Nanobody mutations at a site on 6-carboxy-5,6,7,8-tetrahydropterin synthase

A single tryptophan stands out in this site, set in an acidic loop that also carries a histidine, with short stretches of helix and another loop nearby. The target is 6-carboxy-5,6,7,8-tetrahydropterin synthase from the PVC group of bacteria, and the binder is a nanobody of 126 residues. All structures here are predicted, and every verdict on binding is computed from them rather than measured.

Target sequence: MRIYKEFKFDSAHWLPNVPPTHKCANMHGHTYTIEIHVEDELHPELGWVLDYNDLRNIVEPLVVMLDHKVLNEIPGLENPTAEHIALWLWRKIQPDLPQLAQVVVKENPSNVCIYCGG

Starting nanobody: EVQLLESGGGLVQAGDSLRLSCAASGRTSRLYEMGWFRQAPGKEREFVAAINLVRGNTYYADSVKGRFTISRDNAKNTVYLQMNSLKPEDTAIYYCAASNELLLSYYSEPRAYVYWGQGTQVTVSS

The predicted pose of the binder on its target:
């Protein structure tokens, strides 16, 4: 059984390693939507995969670290592509949540990165 | 399946120390939580202490904080409960419990634990 919770944050960034003429070379912002997916068998008594409030309590501090920030200034996000944000989230969450199945990072509804570990 | 074997219970005097052990055997690679509960005569089973086997976080009931310490031996799949400054109120059957599910905020709920030991008697005389 798989569950997920959605989180949102507003951040600014630039992509430091693209050509200077690329529009993403200049500072710009997104309203990011992320999904944190957990997969496990149902608890035999409690009847869920995980309490959504517990999932929120693990992830929300990380969202606060990103929200209303310039991502490039956060350690580990010096090149803050959607892919690098997904990896950063995975590495921060997975030690506390071995059942983490998937991190989704959406810069907008059309630009989506999916990381399943690996 | 997982089997839990408690040891170390006995009769002691108030103020003494005692160490309980719980050895886990079987499919132990998927255990995420282990804990201790106790039941005094005529009372409900109550939470004592728990340890998260993923990160090593420890949790204690208020009645035992500062006196009891839960720990683990990774090499032997064993958890310990060091009980110091024992009181007559600590007299109970002590049960080891384990879960192959991550319990998070539910670490103190007996129903959240899948595997249980047979219990070991601790008696503290005044």
């Amino acid at each position: 059984m798989r569950i997920y919770k959605e989180f949102k944050f507003d951040s600014a960034h630039w992509l430091p390693n693209v050509p200077p003429t690329h529009k993403c070379a200049n500072m710009h912002g997104h309203t990011y939507t992320i999904e944190i997916h957990v997969e496990d068998e149902l608890h035999p008594e409690l009847g869920w995969v995980l309490d959504y409030n517990d999932l929120r309590n693990i992830v929300e501090p990380l969202v606060v670290m990103l929200d209303h920030k310039v991502l490039n200034e956060i350690p580990g996000l010096e090149n803050p592509t959607a892919e690098h944000i997904a990896l950063w989230l995975w590495r921060k969450i997975q030690p506390d949540l071995p059942q983490l199945a998937q991190v989704v990072v959406k810069e907008n509804p059309s630009n989506v990165c999916i990381y399943c570990g690996g | 399946e997982v089997q839990l074997l408690e040891s170390g219970g006995g009769l002691v005097q108030a103020g003494d120390s005692l160490r309980l052990s719980c050895a886990a055997s079987g499919r132990t690679s998927r255990l995420y939580e282990m804990g201790w509960f106790r039941q005094a005569p005529g009372k409900e089973r109550e939470f004592v202490a728990a340890i998260n086997l993923v990160r090593g976080n420890t949790y204690y009931a208020d009645s035992v904080k500062g006196r009891f310490t839960i720990s683990r031996d990774n090499a032997k799949n064993t958890v310990y409960l060091q009980m110091n400054s024992l009181k007559p109120e600590d007299t109970a059957i002590y049960y080891c419990a384990a879960s192959n599910e991550l319990l998070l905020s539910y670490y103190s709920e007996p129903r959240a634990y899948v595997y249980w030991g047979q219990g070991t008697q601790v008696t503290v005389s005044s």

Residues are numbered sequentially along each chain, without an antibody numbering scheme. The nanobody meets the target through its three binding loops: CDR1 and CDR2 approach the segment from Pro95 to Gln99, while CDR3 runs mainly along the region from Asp40 to Ile58. Each candidate is made from, and compared with, the template, meaning the best design so far.

We begin with lysine in place of both Arg55 and Tyr106. Arg55, in CDR2, touches the target's Pro95 and forms a salt bridge with Asp96. Tyr106, in CDR3, rests against the target's Trp48 and hydrogen-bonds to Asp51. Applied to the template, the pair is predicted to disfavor binding. The candidate cannot be placed reliably on the target, and this comparison alone does not show which mutation is responsible.

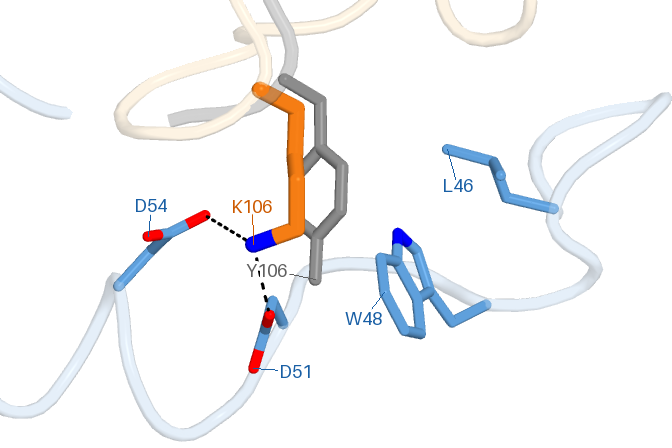
Lysine (orange) in place of Tyr106 (gray), with the target's Leu46, Trp48, Asp51 and Asp54 in blue. The close-ups each come from a single predicted structure, whose polar contacts are dashed; a bond that most other predictions lack is treated as absent in the text.

The next candidate has only leucine in place of Tyr106, the partner of the target's Trp48 and Asp51. This variant is expected to bind less strongly, and its position on the target is uncertain. Leucine is hydrophobic but offers neither a flat ring nor a hydroxyl, so nonpolar bulk alone appears insufficient here.

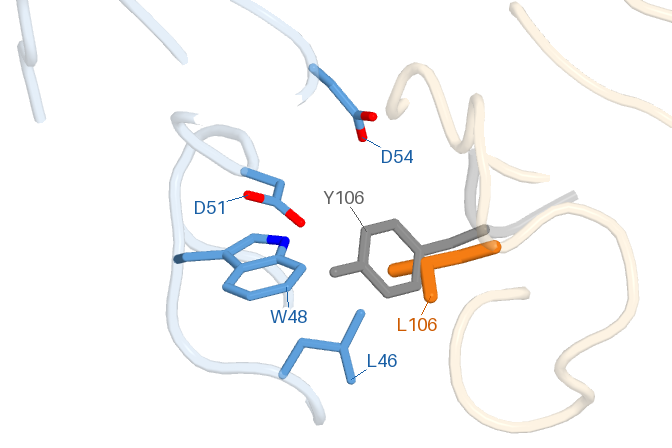
Leucine in place of Tyr106, near the target's Trp48 and Asp51.

Now lysine in place of Arg55, which pairs with the target's Asp96, is combined with threonine in place of Ala112, a CDR3 residue whose backbone hydrogen-bonds to the target's His43. The modelled interaction is neither stronger nor weaker, and the template stays. Lys55 keeps the salt bridge but loses Pro95, Thr112 keeps the backbone bond and reaches the target's Leu46, and the binder's Arg111 gains a salt bridge to Glu45. Lysine's apparent tolerance at 55 suggests that losing Tyr106 was the trouble in the first candidate.

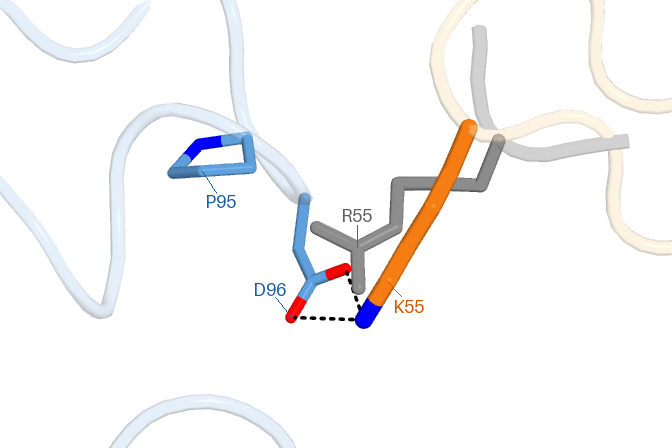
Lysine in place of Arg55, beside the target's Pro95 and Asp96.

Consider lysine in place of Val54, a CDR2 residue lying against the target's Pro98. The mutation is predicted to disfavor binding, and no dependable arrangement of the complex emerges. A compact nonpolar contact may have been lost, but without a bound structure the cause remains open.

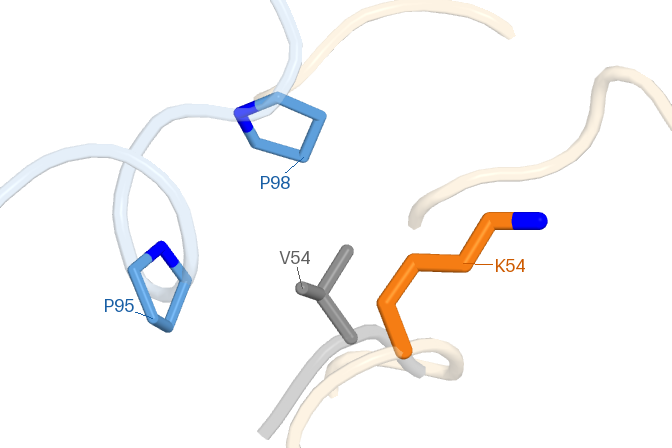
Lysine in place of Val54, near the target's Pro95 and Pro98.

Another candidate puts glutamate in place of Tyr106, again altering the contact with the target's Trp48 and Asp51. It is expected to bind less strongly and has no well-defined placement. Like lysine and leucine, glutamate lacks the aromatic ring, and it would also bring a negative charge toward Asp51.

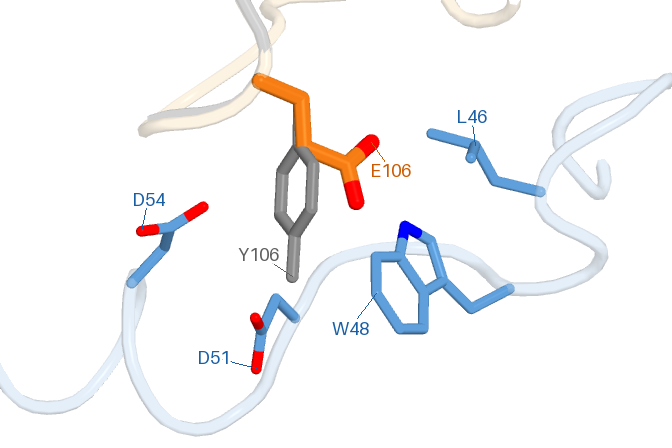
Glutamate in place of Tyr106, laid onto the earlier design's pose, with the target's Trp48, Asp51 and Asp54.

Next comes isoleucine in place of Glu101. This CDR3 glutamate touches the target's His43 and sits close to the similarly charged Asp40. The predicted interaction becomes stronger, and the candidate is adopted as the template. Ile101 keeps the His43 contact, while the binder's Ser105 adds a backbone hydrogen bond to the target's Asp54. Relief of charge repulsion is the likely explanation.

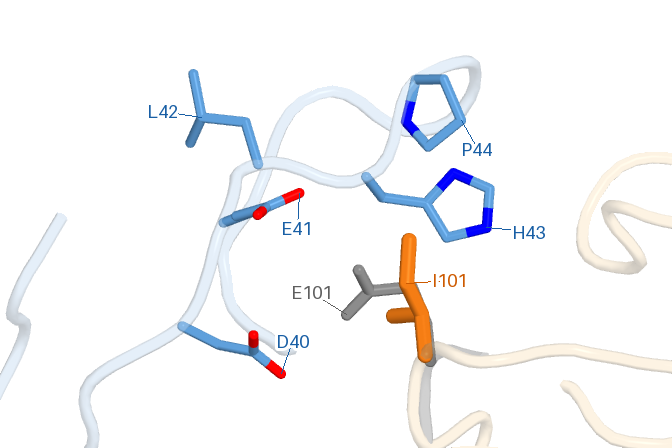
Isoleucine in place of Glu101, beside the target's Asp40, Glu41 and His43.

Glycine in place of Ala112 removes the side chain from a residue that hydrogen-bonds to the target's His43. The mutation is computed to be binding-neutral and is not kept. The bond survives, presumably because it uses the backbone, which alanine, threonine and glycine all supply.

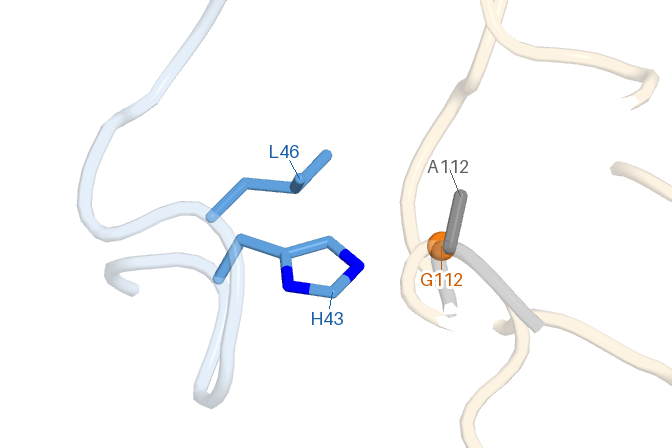
Glycine in place of Ala112, near the target's His43 and Leu46.

Valine in place of Leu104 is then paired with aspartate in place of Tyr106. Leu104 reaches from CDR3 to the target's helical Asp54 and Ile58, while Tyr106 contacts Trp48 and Asp51. This variant is expected to bind far less strongly, and the complex is poorly determined. Aspartate probably shares glutamate's drawbacks, and valine may be too short to reach the helix, though their effects cannot be separated.

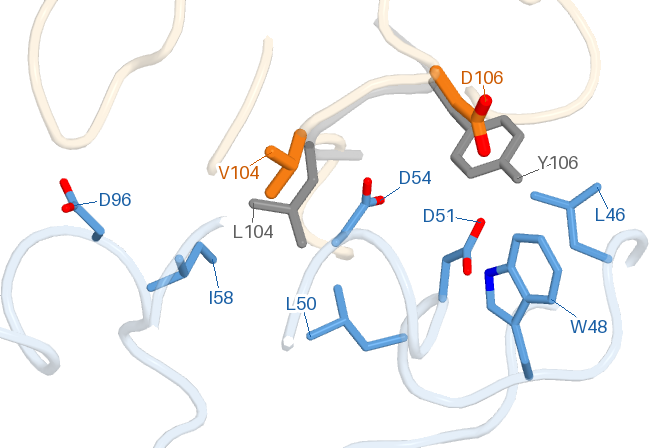
Valine in place of Leu104 and aspartate in place of Tyr106, with the target's Trp48, Asp51, Asp54 and Ile58.

In CDR2, arginine goes in place of both Asn52, which has no consistent target contact, and Val54, which touches the target's Pro98. The modelled interaction is neither stronger nor weaker, so the template is unchanged. Arg52 finds no steady partner, Arg54 still meets Pro98, and the neighboring Arg55 loses its packing against the target's Asp96. A positive charge at 54 can thus be accommodated, at least alongside Arg52, and the contacts do not explain why lysine fared differently.

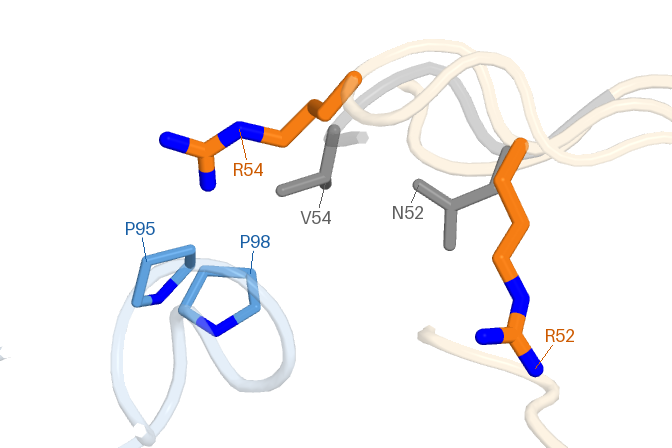
Arginine in place of Asn52 and Val54, near the target's Pro95 and Pro98.

Take isoleucine in place of Val114, toward the end of CDR3. This valine touched the target's Pro44 in the starting design but makes no steady contact in the template. The mutation is predicted to favor binding and is carried forward. Ile114 lies against the target's His43 and Pro44, suggesting that one extra carbon helps it reach their rings.

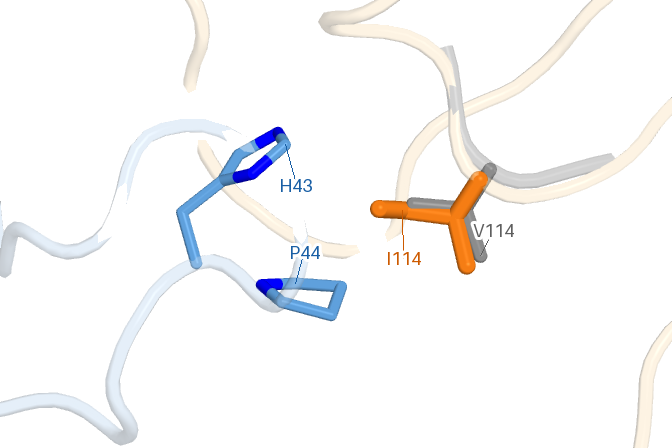
Isoleucine in place of Val114, beside the target's His43 and Pro44.

The following candidate has arginine in place of Asn100, a CDR3 residue with no regular target partner, and valine in place of Ile101, which touches the target's His43. It is expected to bind less strongly. Yet Arg100 forms a salt bridge with the target's Glu41, and Val101 retains His43. The contacts do not account for the loss, and they show that a new salt bridge need not bring a net gain.

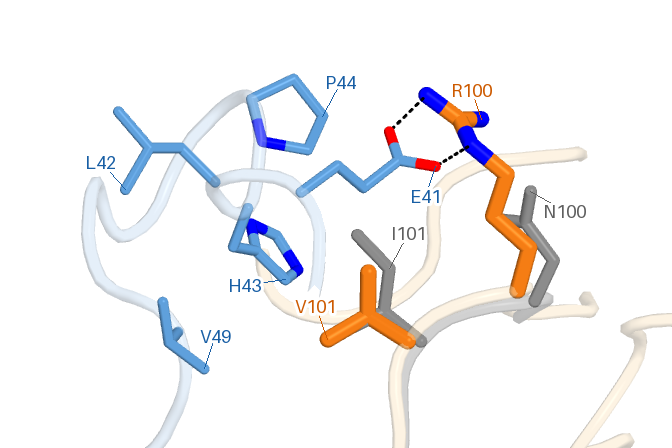
Arginine in place of Asn100 and valine in place of Ile101, with the target's Glu41 and His43.

Lysine in place of Arg111 alters a CDR3 side chain that rests against the target's Glu45. The computed interaction is neither stronger nor weaker, and arginine stays. Lys111 only grazes the target's His43 and Glu45, so close packing here probably contributes little.

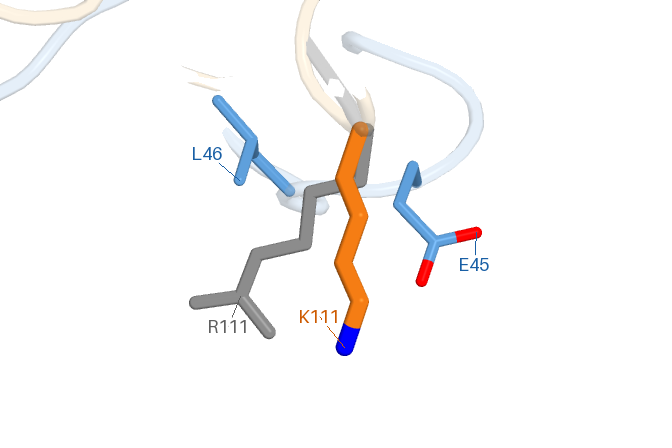
Lysine in place of Arg111, near the target's Glu45 and Leu46.

Now arginine in place of Ile101 accompanies glycine in place of Ala112. Both old residues meet the target's His43, the first by packing and the second through its backbone. The pair is predicted to favor binding, and both mutations enter the template. Arg101 keeps His43, forms a salt bridge with the target's Glu41, and hydrogen-bonds to the backbone of Glu41 and Leu42. Gly112 retains its bond, and the binder's Tyr32 picks up a contact with Gln99. Since Gly112 alone was neutral, arginine probably supplies the gain: its positive, hydrogen-donating tip suits an acidic loop with accessible carbonyls.

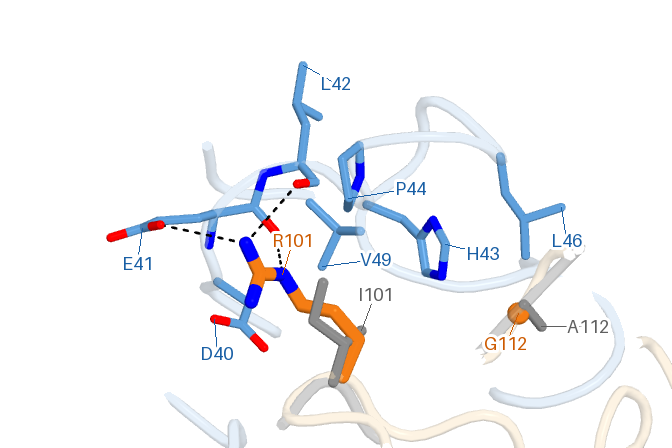
Arginine in place of Ile101 and glycine in place of Ala112, with the target's Glu41, Leu42 and His43.

Aspartate in place of Glu33 shortens a CDR1 side chain that has no steady contact with the target. This variant is expected to bind more strongly and becomes the template. Asp33 makes no steady contact either, and the adjacent Tyr32 loses the target's Gln99. The contacts offer no explanation, although an indirect effect on loop shape is possible.

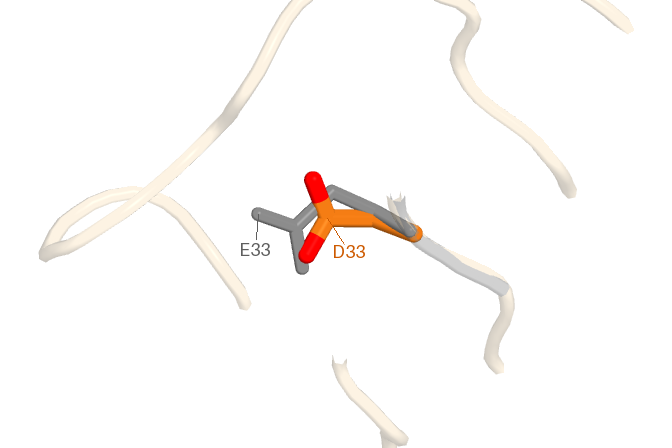
Aspartate in place of Glu33, with no target residue close enough to be drawn.

In CDR3, tyrosine in place of Leu103 is combined with asparagine in place of Ser105. Leu103 only brushes the target's His43 and Asp54, whereas Ser105 hydrogen-bonds to Asp54 through both side chain and backbone. The predicted interaction is much weaker, with no trustworthy bound arrangement. Both replacements are larger and might crowd the interface or disturb the bonds to Asp54, but neither is tested alone.

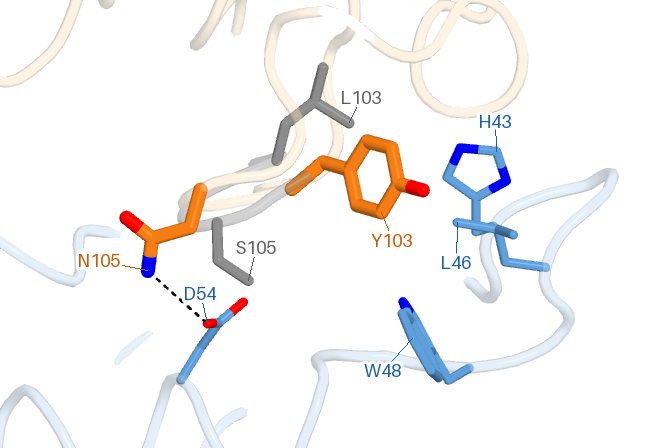
Tyrosine in place of Leu103 and asparagine in place of Ser105, with the target's His43, Trp48 and Asp54.

Another pair is leucine in place of Arg101, which bonds to the target's Glu41 and Leu42, and serine in place of the lightly engaged Leu103. Together they are predicted to disfavor binding strongly. Leu101 touches the target's Asp40 and His43 without arginine's polar bonds, and Ser103 just skims Asp54. Elsewhere in CDR3, Leu104 loses the target's Ile58, Gly112 loses its bond to His43, and Arg111 trades Glu45 for Leu46 and a backbone bond to His43. The loop appears to shift, and either mutation could contribute.

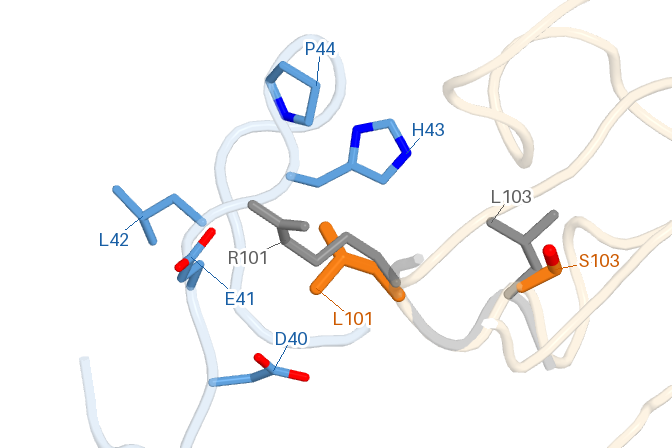
Leucine in place of Arg101 and serine in place of Leu103, with the target's Asp40, Glu41 and His43.

Threonine in place of Tyr32, which lies against the target's Pro98, comes next with methionine in place of Arg101, the partner of Glu41 and Leu42. The variant is expected to bind less strongly. Thr32 has no steady contact, and the binder's Arg111 loses Glu45. Met101 still touches the target's Glu41, Leu42 and His43 but makes no salt bridge or hydrogen bonds. The losses at 32 and 101 are both plausible causes.

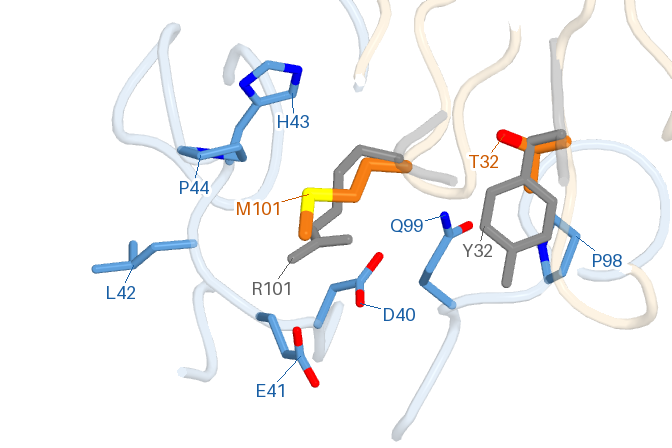
Threonine in place of Tyr32 and methionine in place of Arg101, with the target's Glu41, His43 and Pro98.

Glycine in place of Tyr32 removes the ring that meets the target's Pro98, with no other mutation. The modelled interaction is weaker. Gly32 has no lasting contact, and the binder's Leu102 loses the target's Gln99. Aromatic rings pack well against proline, and this one may also help position CDR3.

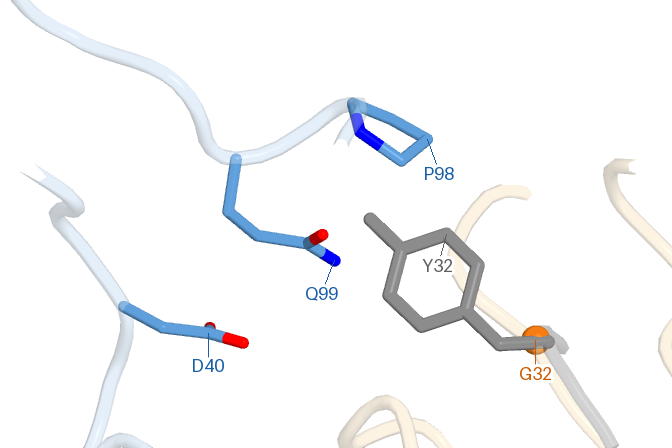
Glycine in place of Tyr32, near the target's Pro98 and Gln99.

The best design overall therefore has aspartate in place of Glu33, arginine in place of Glu101, glycine in place of Ala112 and isoleucine in place of Val114. It is predicted to bind far more strongly than the starting nanobody, although confidence in its modelled interface is only moderate.

Final nanobody: EVQLLESGGGLVQAGDSLRLSCAASGRTSRLYDMGWFRQAPGKEREFVAAINLVRGNTYYADSVKGRFTISRDNAKNTVYLQMNSLKPEDTAIYYCAASNRLLLSYYSEPRGYIYWGQGTQVTVSS

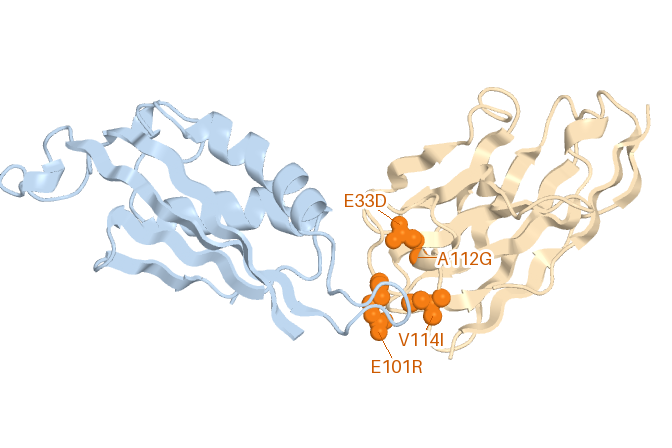
The whole final complex, with the target in pale blue, the binder in pale orange and the side chains that differ from the start as orange spheres.

For this target, the predictions favor a CDR3 that matches the acidic loop and the helix beside it. They favor tyrosine at binder position 106, against the target's Trp48 and Asp51, and arginine at 101, bonded to Glu41 and the nearby backbone. Isoleucine at 114 covers the target's Pro44, while position 112 holds His43 through its backbone and appears to accept several small residues. Leu104 and Ser105 engage the helix around the target's Asp54 and seem best retained, as does Leu103, though each was changed only as part of a pair.

Around the target's Pro98, the predictions favor tyrosine at binder position 32, with valine at 54, a positive side chain at 55 for Asp96, and the untested Leu102 against Leu97 and Gln99. Aspartate at 33 is preferred to glutamate for reasons the contacts leave unexplained. The choices to avoid are a negative charge at 101, an aliphatic or charged residue at 106, a small residue at 32 and lysine alone at 54. Added positive charge does not help everywhere on this acidic surface, and its clearest predicted benefit comes where it joins a salt bridge to hydrogen bonds with the target's backbone.